# Nanobody variants against a bacterial DUF4160 domain-containing protein

The target is a bacterial DUF4160 domain-containing protein, possibly a single domain of it: MPTVKNISSPYRFFFYSFDCNEPMHVHVQRERMACKFWLEPIALSKNHGFTSKELNTIREIIYNNRNKIVEAWHEHCGEASRSEN

The starting nanobody (VHH), numbered sequentially along its chain, is: QVQLQESGGGLVQAGGSLKLSCTASGLTFSDYTMGWFRQIARKKREFVASIIVWNDYTNYLDSVKGRFIISRDDAKNTLYLQMNSLKPEDTAVYYCAAGSPDKEGYRPSEYDYWGQGTQVTVSS

Backbone model:
């Protein structure tokens, strides 16, 4: 799984291979907890196990790193859209 | 202590159906990427299906797509594999497995916990 680099732990920010047919989003994991946030606009899509406080923290991290995450999305999904080669 | 246990295997005629179940102690399946694999003796385990923490995100081996359905019942902490239109080539020991939620579940190396397996035999 491509992980978005240089964002502070304890959270992992990543994409699945099948994500590219959806609007831009990012998956976030800590231990067994996971969530999905849309990037345009930044909004919670799905949550598994995170508290509201943690989701607010994650939202702030995404907001502060949005350009980096969007760039990583395009790198991930640009490679996927080249699969015809 | 983590234990996974498959059930529902057996002998079935080609064209028939079986539903496999996997239950656990020590794990909450909704926290994990879950998968089904199959194996014929002395061969490597072959990916069959996986489901990530989002129940609407599933992956399948091409040869079973449209015939097999992976699902998870969070309330019962049970993983299922509905196997329809069975063929002799589906004969194998079927294993359930659990791995980190950030894995798509295609490879055995992505899984930390495995069941003991249940035999499925499809006769012509």
């Amino acid at each position: 799984m491509p992980t978005v680099k240089n964002i502070s732990s304890p959270y992992r920010f990543f994409f699945y291979s099948f994500d590219c047919n959806e609007p831009m989003h990012v998956h976030v994991q800590r231990e067994r907890m996971a969530c999905k946030f849309w990037l345009e606009p930044i909004a919670l899509s799905k949550n598994h196990g995170f508290t509201s406080k943690e989701l607010n923290t994650i939202r702030e991290i995404i907001y502060n790193n949005r350009n980096k995450i969007v760039e990583a999305w395009h790198e991930h999904c640009g490679e996927a859209s080249r699969s015809e080669n | 202590q983590v234990q996974l246990q498959e059930s529902g295997g057996g002998l079935v005629q080609a064209g028939g159906s079986l539903k496999l179940s996997c239950t656990a102690s020590g794990l909450t399946f909704s926290d994990y990427t879950m998968g089904w694999f199959r194996q014929i003796a002395r061969k490597k385990r072959e990916f069959v299906a996986s489901i990530i923490v989002w129940n609407d995100y599933t992956n399948y081996l091409d040869s079973v797509k449209g015939r097999f359905i992976i699902s998870r019942d969070d309330a019962k902490n049970t993983l299922y594999l509905q196997m329809n239109s069975l063929k002799p080539e589906d004969t194998a020991v079927y294993y359930c497995a659990a791995g980190s939620p950030d894995k798509e579940g295609y490879r055995p190396s992505e899984y930390d916990y495995w069941g003991q397996g249940t035999q499925v035999t499809v006769s012509s």

All structures and outcomes here come from computed predictions, not from measurements.

## 1. E104A

Looking at E104A, the predicted binding verdict is strongly unfavorable. In the starting design, Glu104 of CDR3 lies against the target's Met1, Tyr16, Ser17 and Phe18, and hydrogen-bonds to both the backbone and the side chain of Ser17. Alanine has neither the reach nor the carboxylate for this job, and the variant cannot be placed on the target with confidence. Glu104 probably anchors CDR3 to this target loop, and the starting design remains the current lead.

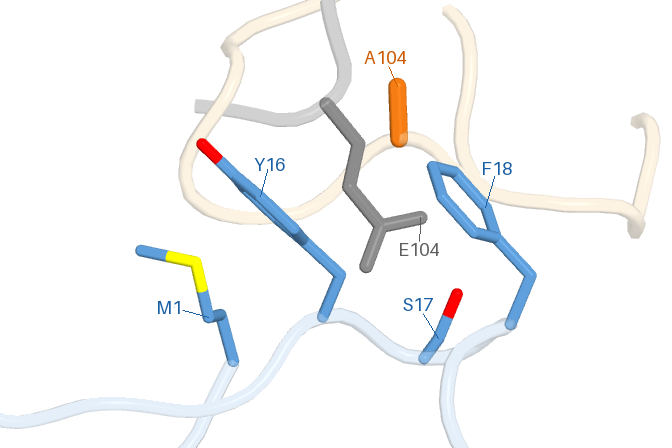
E104A is shown beside the target's Met1, Tyr16, Ser17 and Phe18, with the old side chain in gray, the new one in orange and target residues in blue. The close-ups each come from a single predicted structure, whose polar contacts are dashed; the text follows the consensus of the predictions, so the two can differ.

## 2. I52V

Predicted affinity for the I52V variant goes down. Ile52 in CDR2 rests against the aromatic rings of the target's Tyr16 and Phe18. Valine keeps the branched, hydrophobic character but is a carbon shorter, so it may leave a gap against those rings. This remains an inference, since the variant yields no reliable model of the complex. Ile52 stays.

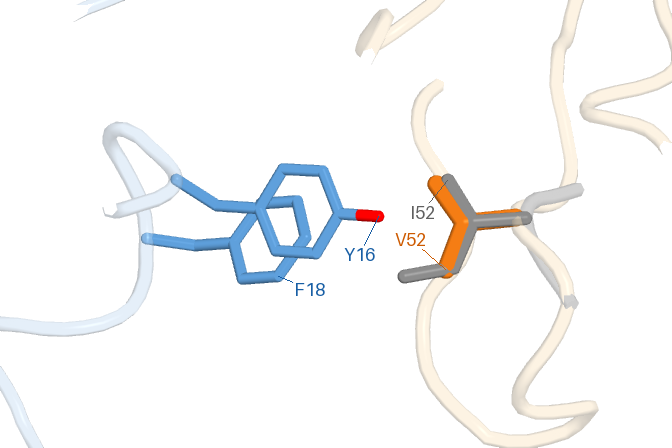
I52V is shown with the target's Tyr16 and Phe18.

## 3. D31E

D31E makes predicted binding much weaker. Asp31 in CDR1 sits against the target's Arg32 and hydrogen-bonds to its His48. Glutamate preserves the negative charge, which should suit a neighboring arginine, yet its binding mode is left unresolved. The extra methylene may carry the carboxylate past the spot where it can meet His48. Charge alone appears insufficient here, and the mutation is dropped.

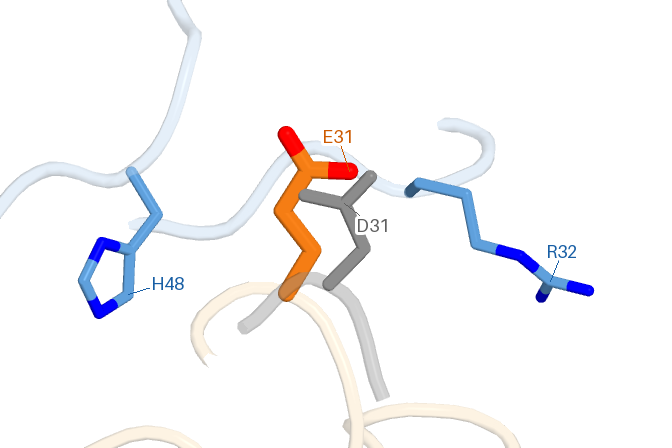
D31E is shown with the target's Arg32 and His48.

## 4. I52W

The I52W mutation severely compromises predicted affinity for the target. It replaces the isoleucine touching the target's Tyr16 and Phe18 with a large, rigid indole. Aromatic rings can pair well when there is room, but no dependable arrangement of the two proteins emerges. Together with the valine result, this suggests a closely fitted space that tolerates neither a smaller nor a much larger side chain. The current lead keeps Ile52.

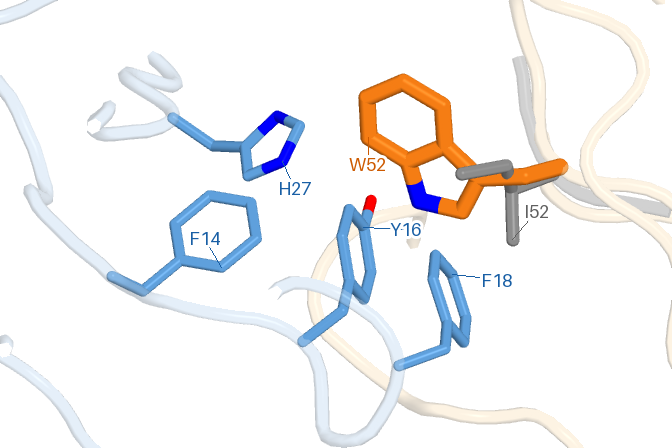
The I52W variant is laid onto the earlier design's pose, with the target's Phe14, Tyr16, Phe18 and His27 drawn.

## 5. D31T and E104A

Predicted binding after D31T and E104A is far worse than that of the current lead. Threonine removes the CDR1 charge beside the target's Arg32 and His48, while alanine removes the CDR3 carboxylate that bonds to its Ser17. The model cannot settle on a position for this variant. E104A already causes a large loss by itself, so the pair says little about threonine at position 31. Neither mutation is kept.

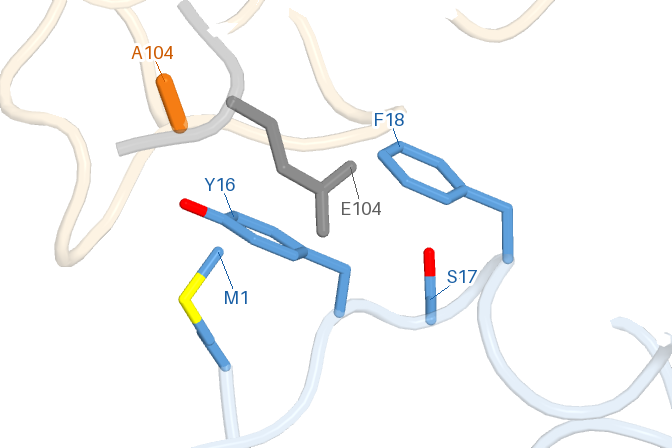
E104A is shown with the target's Met1, Tyr16, Ser17 and Phe18.

## 6. E104Y

Looking at E104Y, the computed binding verdict is heavily unfavorable. Tyrosine might seem a reasonable neighbor for the target's Tyr16 and Phe18, and its hydroxyl can form hydrogen bonds. That hydroxyl sits at the end of a rigid ring, however, and is unlikely to reproduce the way glutamate holds the target's Ser17. No trustworthy complex is obtained, and Glu104 stays.

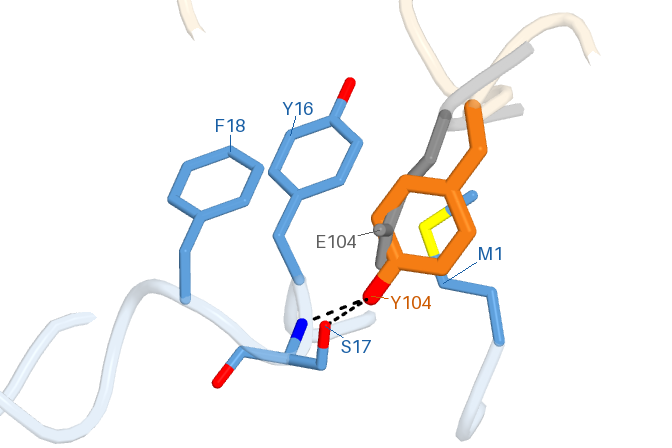
E104Y is shown with the target's Met1, Tyr16, Ser17 and Phe18.

## 7. T58I and P101L

Predicted affinity for the variant with T58I and P101L goes up. Position 58 in CDR2 has no persistent contact with the target as either threonine or isoleucine. In CDR3, Pro101 touches the target's Gln29 and makes a backbone hydrogen bond to its Tyr16. Leu101 keeps these interactions and also reaches the target's Arg32 and Ala34, plausibly because its longer side chain covers nonpolar surface that proline cannot.

The CDR2 contacts shift as well. The binder's Trp54 gains a hydrogen bond to the target's Tyr16, a backbone hydrogen bond to Lys46 and packing against His27, while losing contact with Asn47. The binder's Tyr57 gives up its hydrogen bonds to the target's Glu22 and Lys36. The added leucine packing is an appealing explanation, but neither mutation is tested alone, so the gain belongs to the pair. Both enter the current lead.

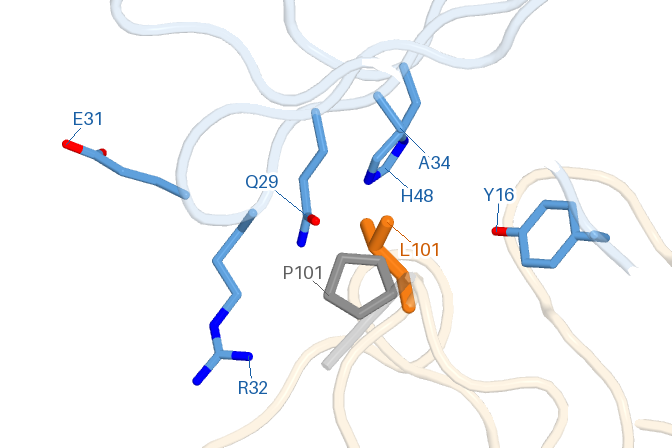
P101L is shown with the target's Tyr16, Gln29, Glu31, Arg32, Ala34 and His48.

## 8. Y32L and E104M

Together, Y32L and E104M make predicted binding much weaker. The binder's Tyr32, in CDR1, lies against the target's Arg32 and hydrogen-bonds to it, whereas leucine offers neither a ring nor a hydroxyl. Methionine approximates the length of Glu104 but lacks the carboxylate that engages the target's Ser17. With polar groups gone from both loops, the variant's placement is uncertain, and this pair alone cannot show which change costs more. Both are discarded.

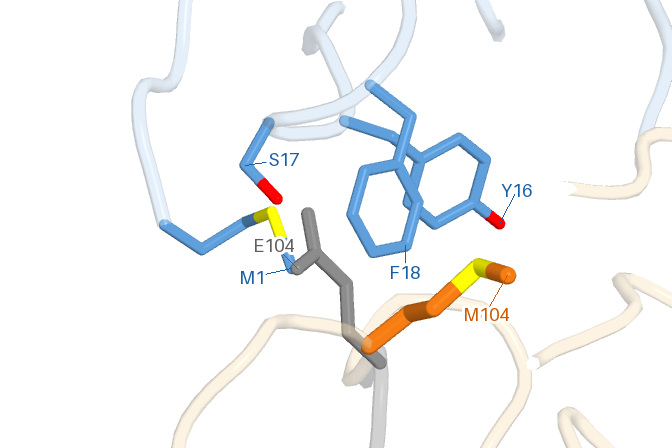
E104M is shown with the target's Met1, Tyr16, Ser17 and Phe18.

## 9. D102Q

The D102Q mutation compromises predicted affinity for the target. Asp102 in CDR3 forms a salt bridge with the target's Arg12 and touches Phe14 and Gln29 on the target's strands. Gln102 contacts the same residues, but a neutral hydrogen bond to Arg12 replaces the salt bridge. Elsewhere, the binder's Trp54 loses its hydrogen bond to the target's Tyr16, and Leu101 no longer reaches the target's Arg32. The lost charge pairing is a likely cause, perhaps compounded by the longer side chain shifting the loop. Asp102 is retained.

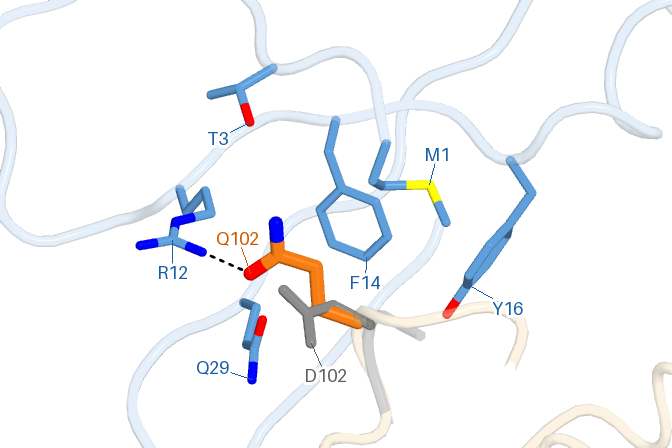
D102Q is shown with the target's Met1, Thr3, Arg12, Phe14, Tyr16 and Gln29.

## 10. E104K

After E104K, the nanobody is expected to bind far worse than the current lead. Lysine has a long aliphatic stem, but it reverses the charge and ends in a hydrogen-bond donor where glutamate supplies acceptors. That is probably a poor match for the target's Ser17, although the modelled complex is too uncertain to show where the lysine goes. The current lead is unchanged.

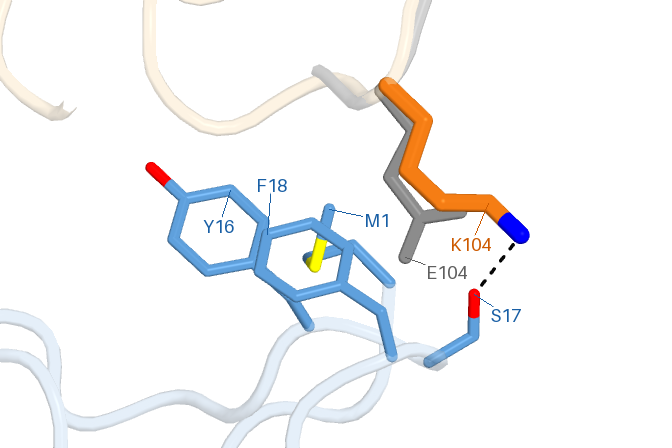
E104K is shown with the target's Met1, Tyr16, Ser17 and Phe18.

## 11. E104I

Looking at E104I, the predicted binding verdict is unfavorable. Here the complex is defined well enough to show what disappears. Ile104 still touches the target's Phe18, but the contacts with Met1, Tyr16 and Ser17 are gone, including the hydrogen bonds. Hydrophobic contact with Phe18 does not appear to compensate for glutamate's reach and polar tip, so the mutation is not kept.

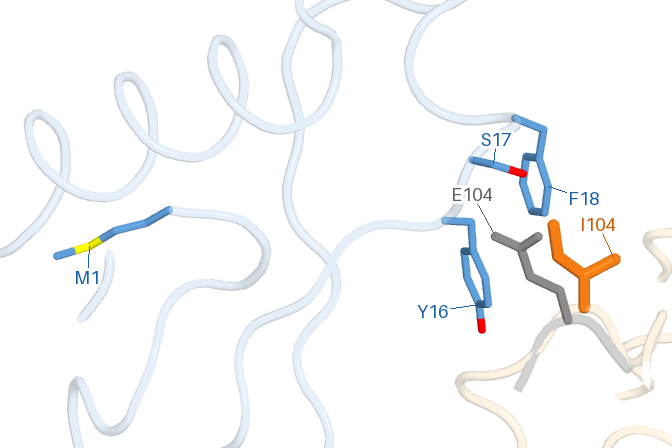
E104I is shown with the target's Met1, Tyr16, Ser17 and Phe18.

## 12. S30K and E104A

Predicted affinity for the variant with S30K and E104A goes down sharply. Ser30 in CDR1 hydrogen-bonds to the target's His48 through its own backbone, an interaction that lysine could in principle preserve. Alanine at 104 again removes the carboxylate facing the target's Ser17, and no convincing binding mode is found. That loss could account for the whole result, leaving the effect of S30K unknown. Neither mutation goes forward.

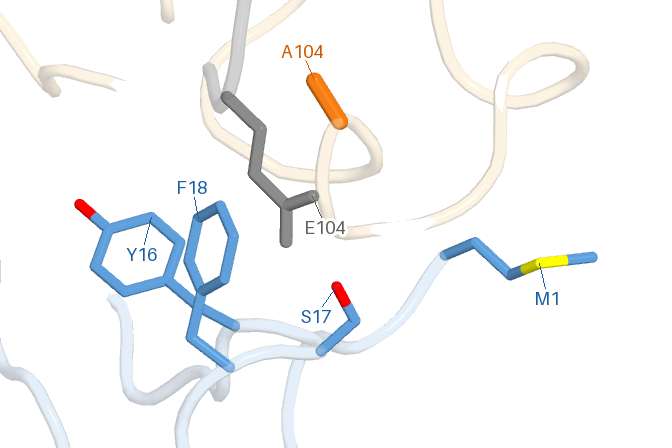
E104A is shown with the target's Met1, Tyr16, Ser17 and Phe18.

## 13. Y57H

Y57H makes predicted binding stronger. In the current lead, Tyr57 of CDR2 lies against the target's Phe18 and no longer has its original hydrogen bonds to the target's Glu22 and Lys36. His57 keeps the Phe18 contact and adds nothing new, so the contacts do not explain the gain. A smaller ring may simply fit more comfortably once the tyrosine hydroxyl has no target partner. Y57H joins T58I and P101L in the current lead.

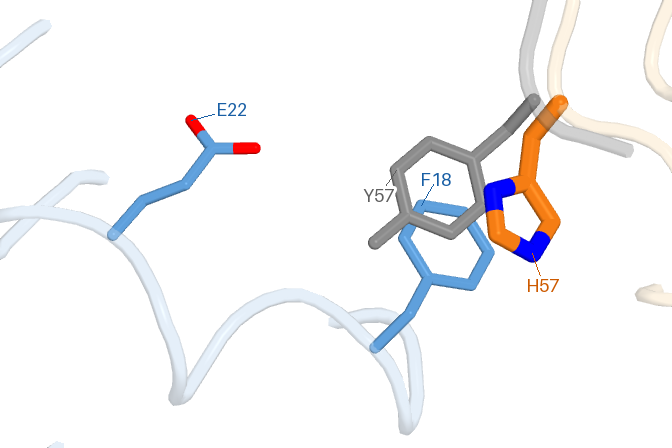
Y57H is shown with the target's Phe18 and Glu22.

## 14. E104M

On its own, the E104M mutation compromises predicted affinity for the target. Met104 preserves much of glutamate's packing, reaching the target's Met1, Tyr16 and Phe18, but it loses all contact with Ser17. This is the clearest indication that filling the space is not enough and that the hydrogen bonds to Ser17 matter. The drop is smaller than when E104M accompanies Y32L, which hints at a cost for Y32L, though the two variants are built on different leads. Glu104 stays.

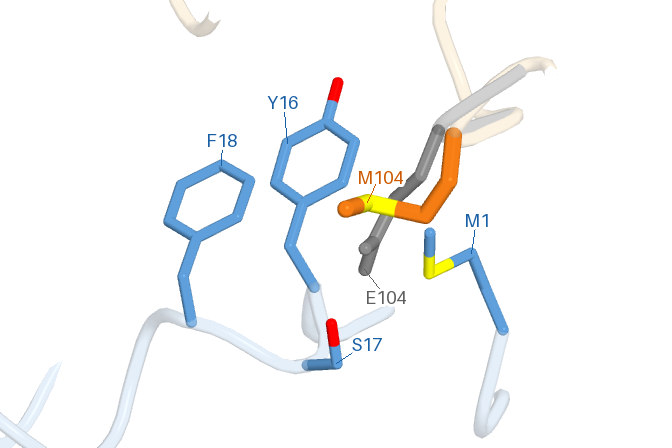
E104M is shown with the target's Met1, Tyr16, Ser17 and Phe18.

## 15. W54F and L101K

Modelled binding after W54F and L101K is far worse than that of the current lead. Trp54 in CDR2 spreads across the target's His27, Ala34, Cys35, Lys46 and His48, hydrogen-bonding to Tyr16 and, through its backbone, to Lys46. Phenylalanine is smaller and lacks the indole NH. In CDR3, lysine brings a positive charge to the place where Leu101 meets the target's Gln29, Arg32 and Ala34. Either lost packing or repulsion from Arg32 could be responsible, but the mutations are not separated and the variant has no well-defined position on the target. Both are set aside.

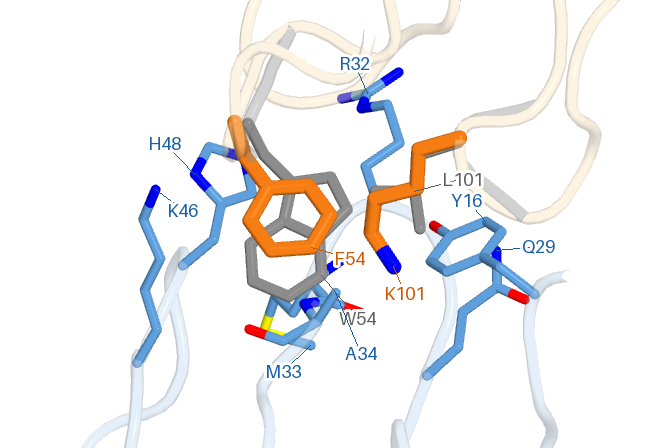
The variant with W54F and L101K is laid onto the earlier design's pose, with the target's Tyr16, Gln29, Arg32, Met33, Ala34, Lys46 and His48 drawn.

## 16. S100G

Looking at S100G, the predicted binding verdict is favorable. Ser100 in CDR3 hydrogen-bonds to the target's Gln29, whereas Gly100 makes no lasting contact with the target. The contacts therefore do not account for the improvement. Glycine permits backbone angles that are difficult for other residues, and it may let neighboring Leu101 and Asp102 sit with less strain. S100G is added to the current lead.

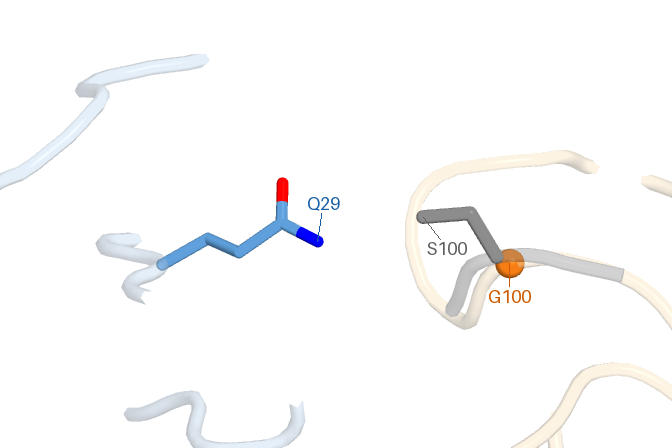
S100G is shown with the target's Gln29.

## 17. D31H and D56F

Predicted affinity for the variant with D31H and D56F goes down steeply. Histidine replaces the small CDR1 acid that touches the target's Arg32 and hydrogen-bonds to its His48. Phenylalanine at 56, in CDR2, cannot form the salt bridge that Asp56 makes with the target's Lys46. Swapping acids for rings beside these basic residues plausibly harms both charge pairing and fit, but the predicted complex is unreliable and neither mutation is isolated. Both aspartates remain.

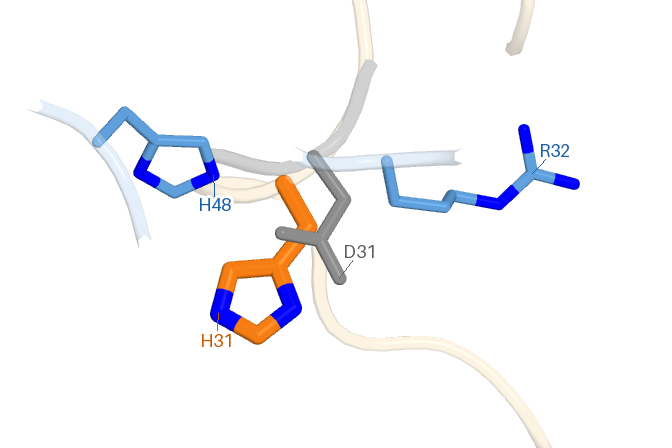
D31H is shown with the variant laid onto the earlier design's pose, beside the target's Arg32 and His48.

## The final design

The best design overall carries Y57H, T58I, S100G and P101L: QVQLQESGGGLVQAGGSLKLSCTASGLTFSDYTMGWFRQIARKKREFVASIIVWNDHINYLDSVKGRFIISRDDAKNTLYLQMNSLKPEDTAVYYCAAGGLDKEGYRPSEYDYWGQGTQVTVSS

It is predicted to bind far better than the starting nanobody, with moderate confidence in the modelled interface. In this model the binder's Asn55 also touches the target's Phe18, while the binder's Tyr32 is no longer among the contacting residues.

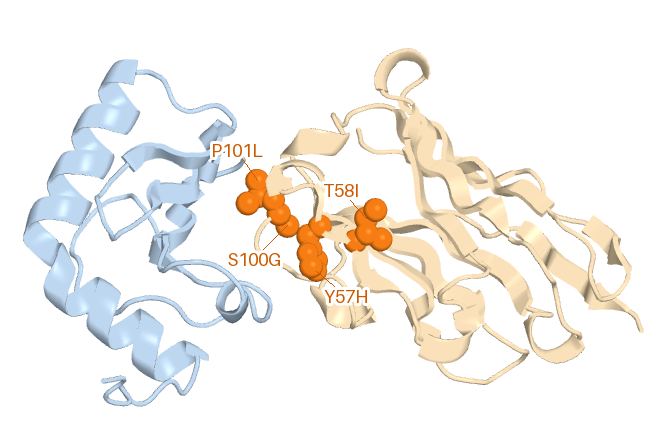
The whole final complex is shown with the target in pale blue, the binder in pale orange and the side chains that differ from the start as orange spheres.

## What this target wants from a binder

The predictions favor acidic side chains at specific places. The best supported is Glu104, which hydrogen-bonds to the target's Ser17 while lying against Met1, Tyr16 and Phe18. Alanine, tyrosine, lysine, isoleucine and methionine all fare worse there. Aspartate is preferred to glutamine at 102, opposite the target's Arg12, and to glutamate at 31, beside the target's Arg32 and His48. Asp56 pairs with the target's Lys46, although it is never changed alone.

Around these polar contacts, the predictions favor closely fitted packing. Position 52 suits isoleucine against the target's Tyr16 and Phe18, and position 57 does better with histidine than tyrosine once the tyrosine's hydrogen bonds are gone. Trp54 supplies broad contact with the target's strands, and Leu101 covers its Gln29, Arg32 and Ala34, but the evidence for each comes from paired mutations, and the gain with Leu101 is shared with Ile58. Glycine is favored over serine at 100 despite giving up a hydrogen bond.

The changes the predictions discourage are replacing Glu104, neutralizing Asp102, lengthening Asp31, and shrinking or greatly enlarging Ile52. Even chemically conservative substitutions can be costly at these positions.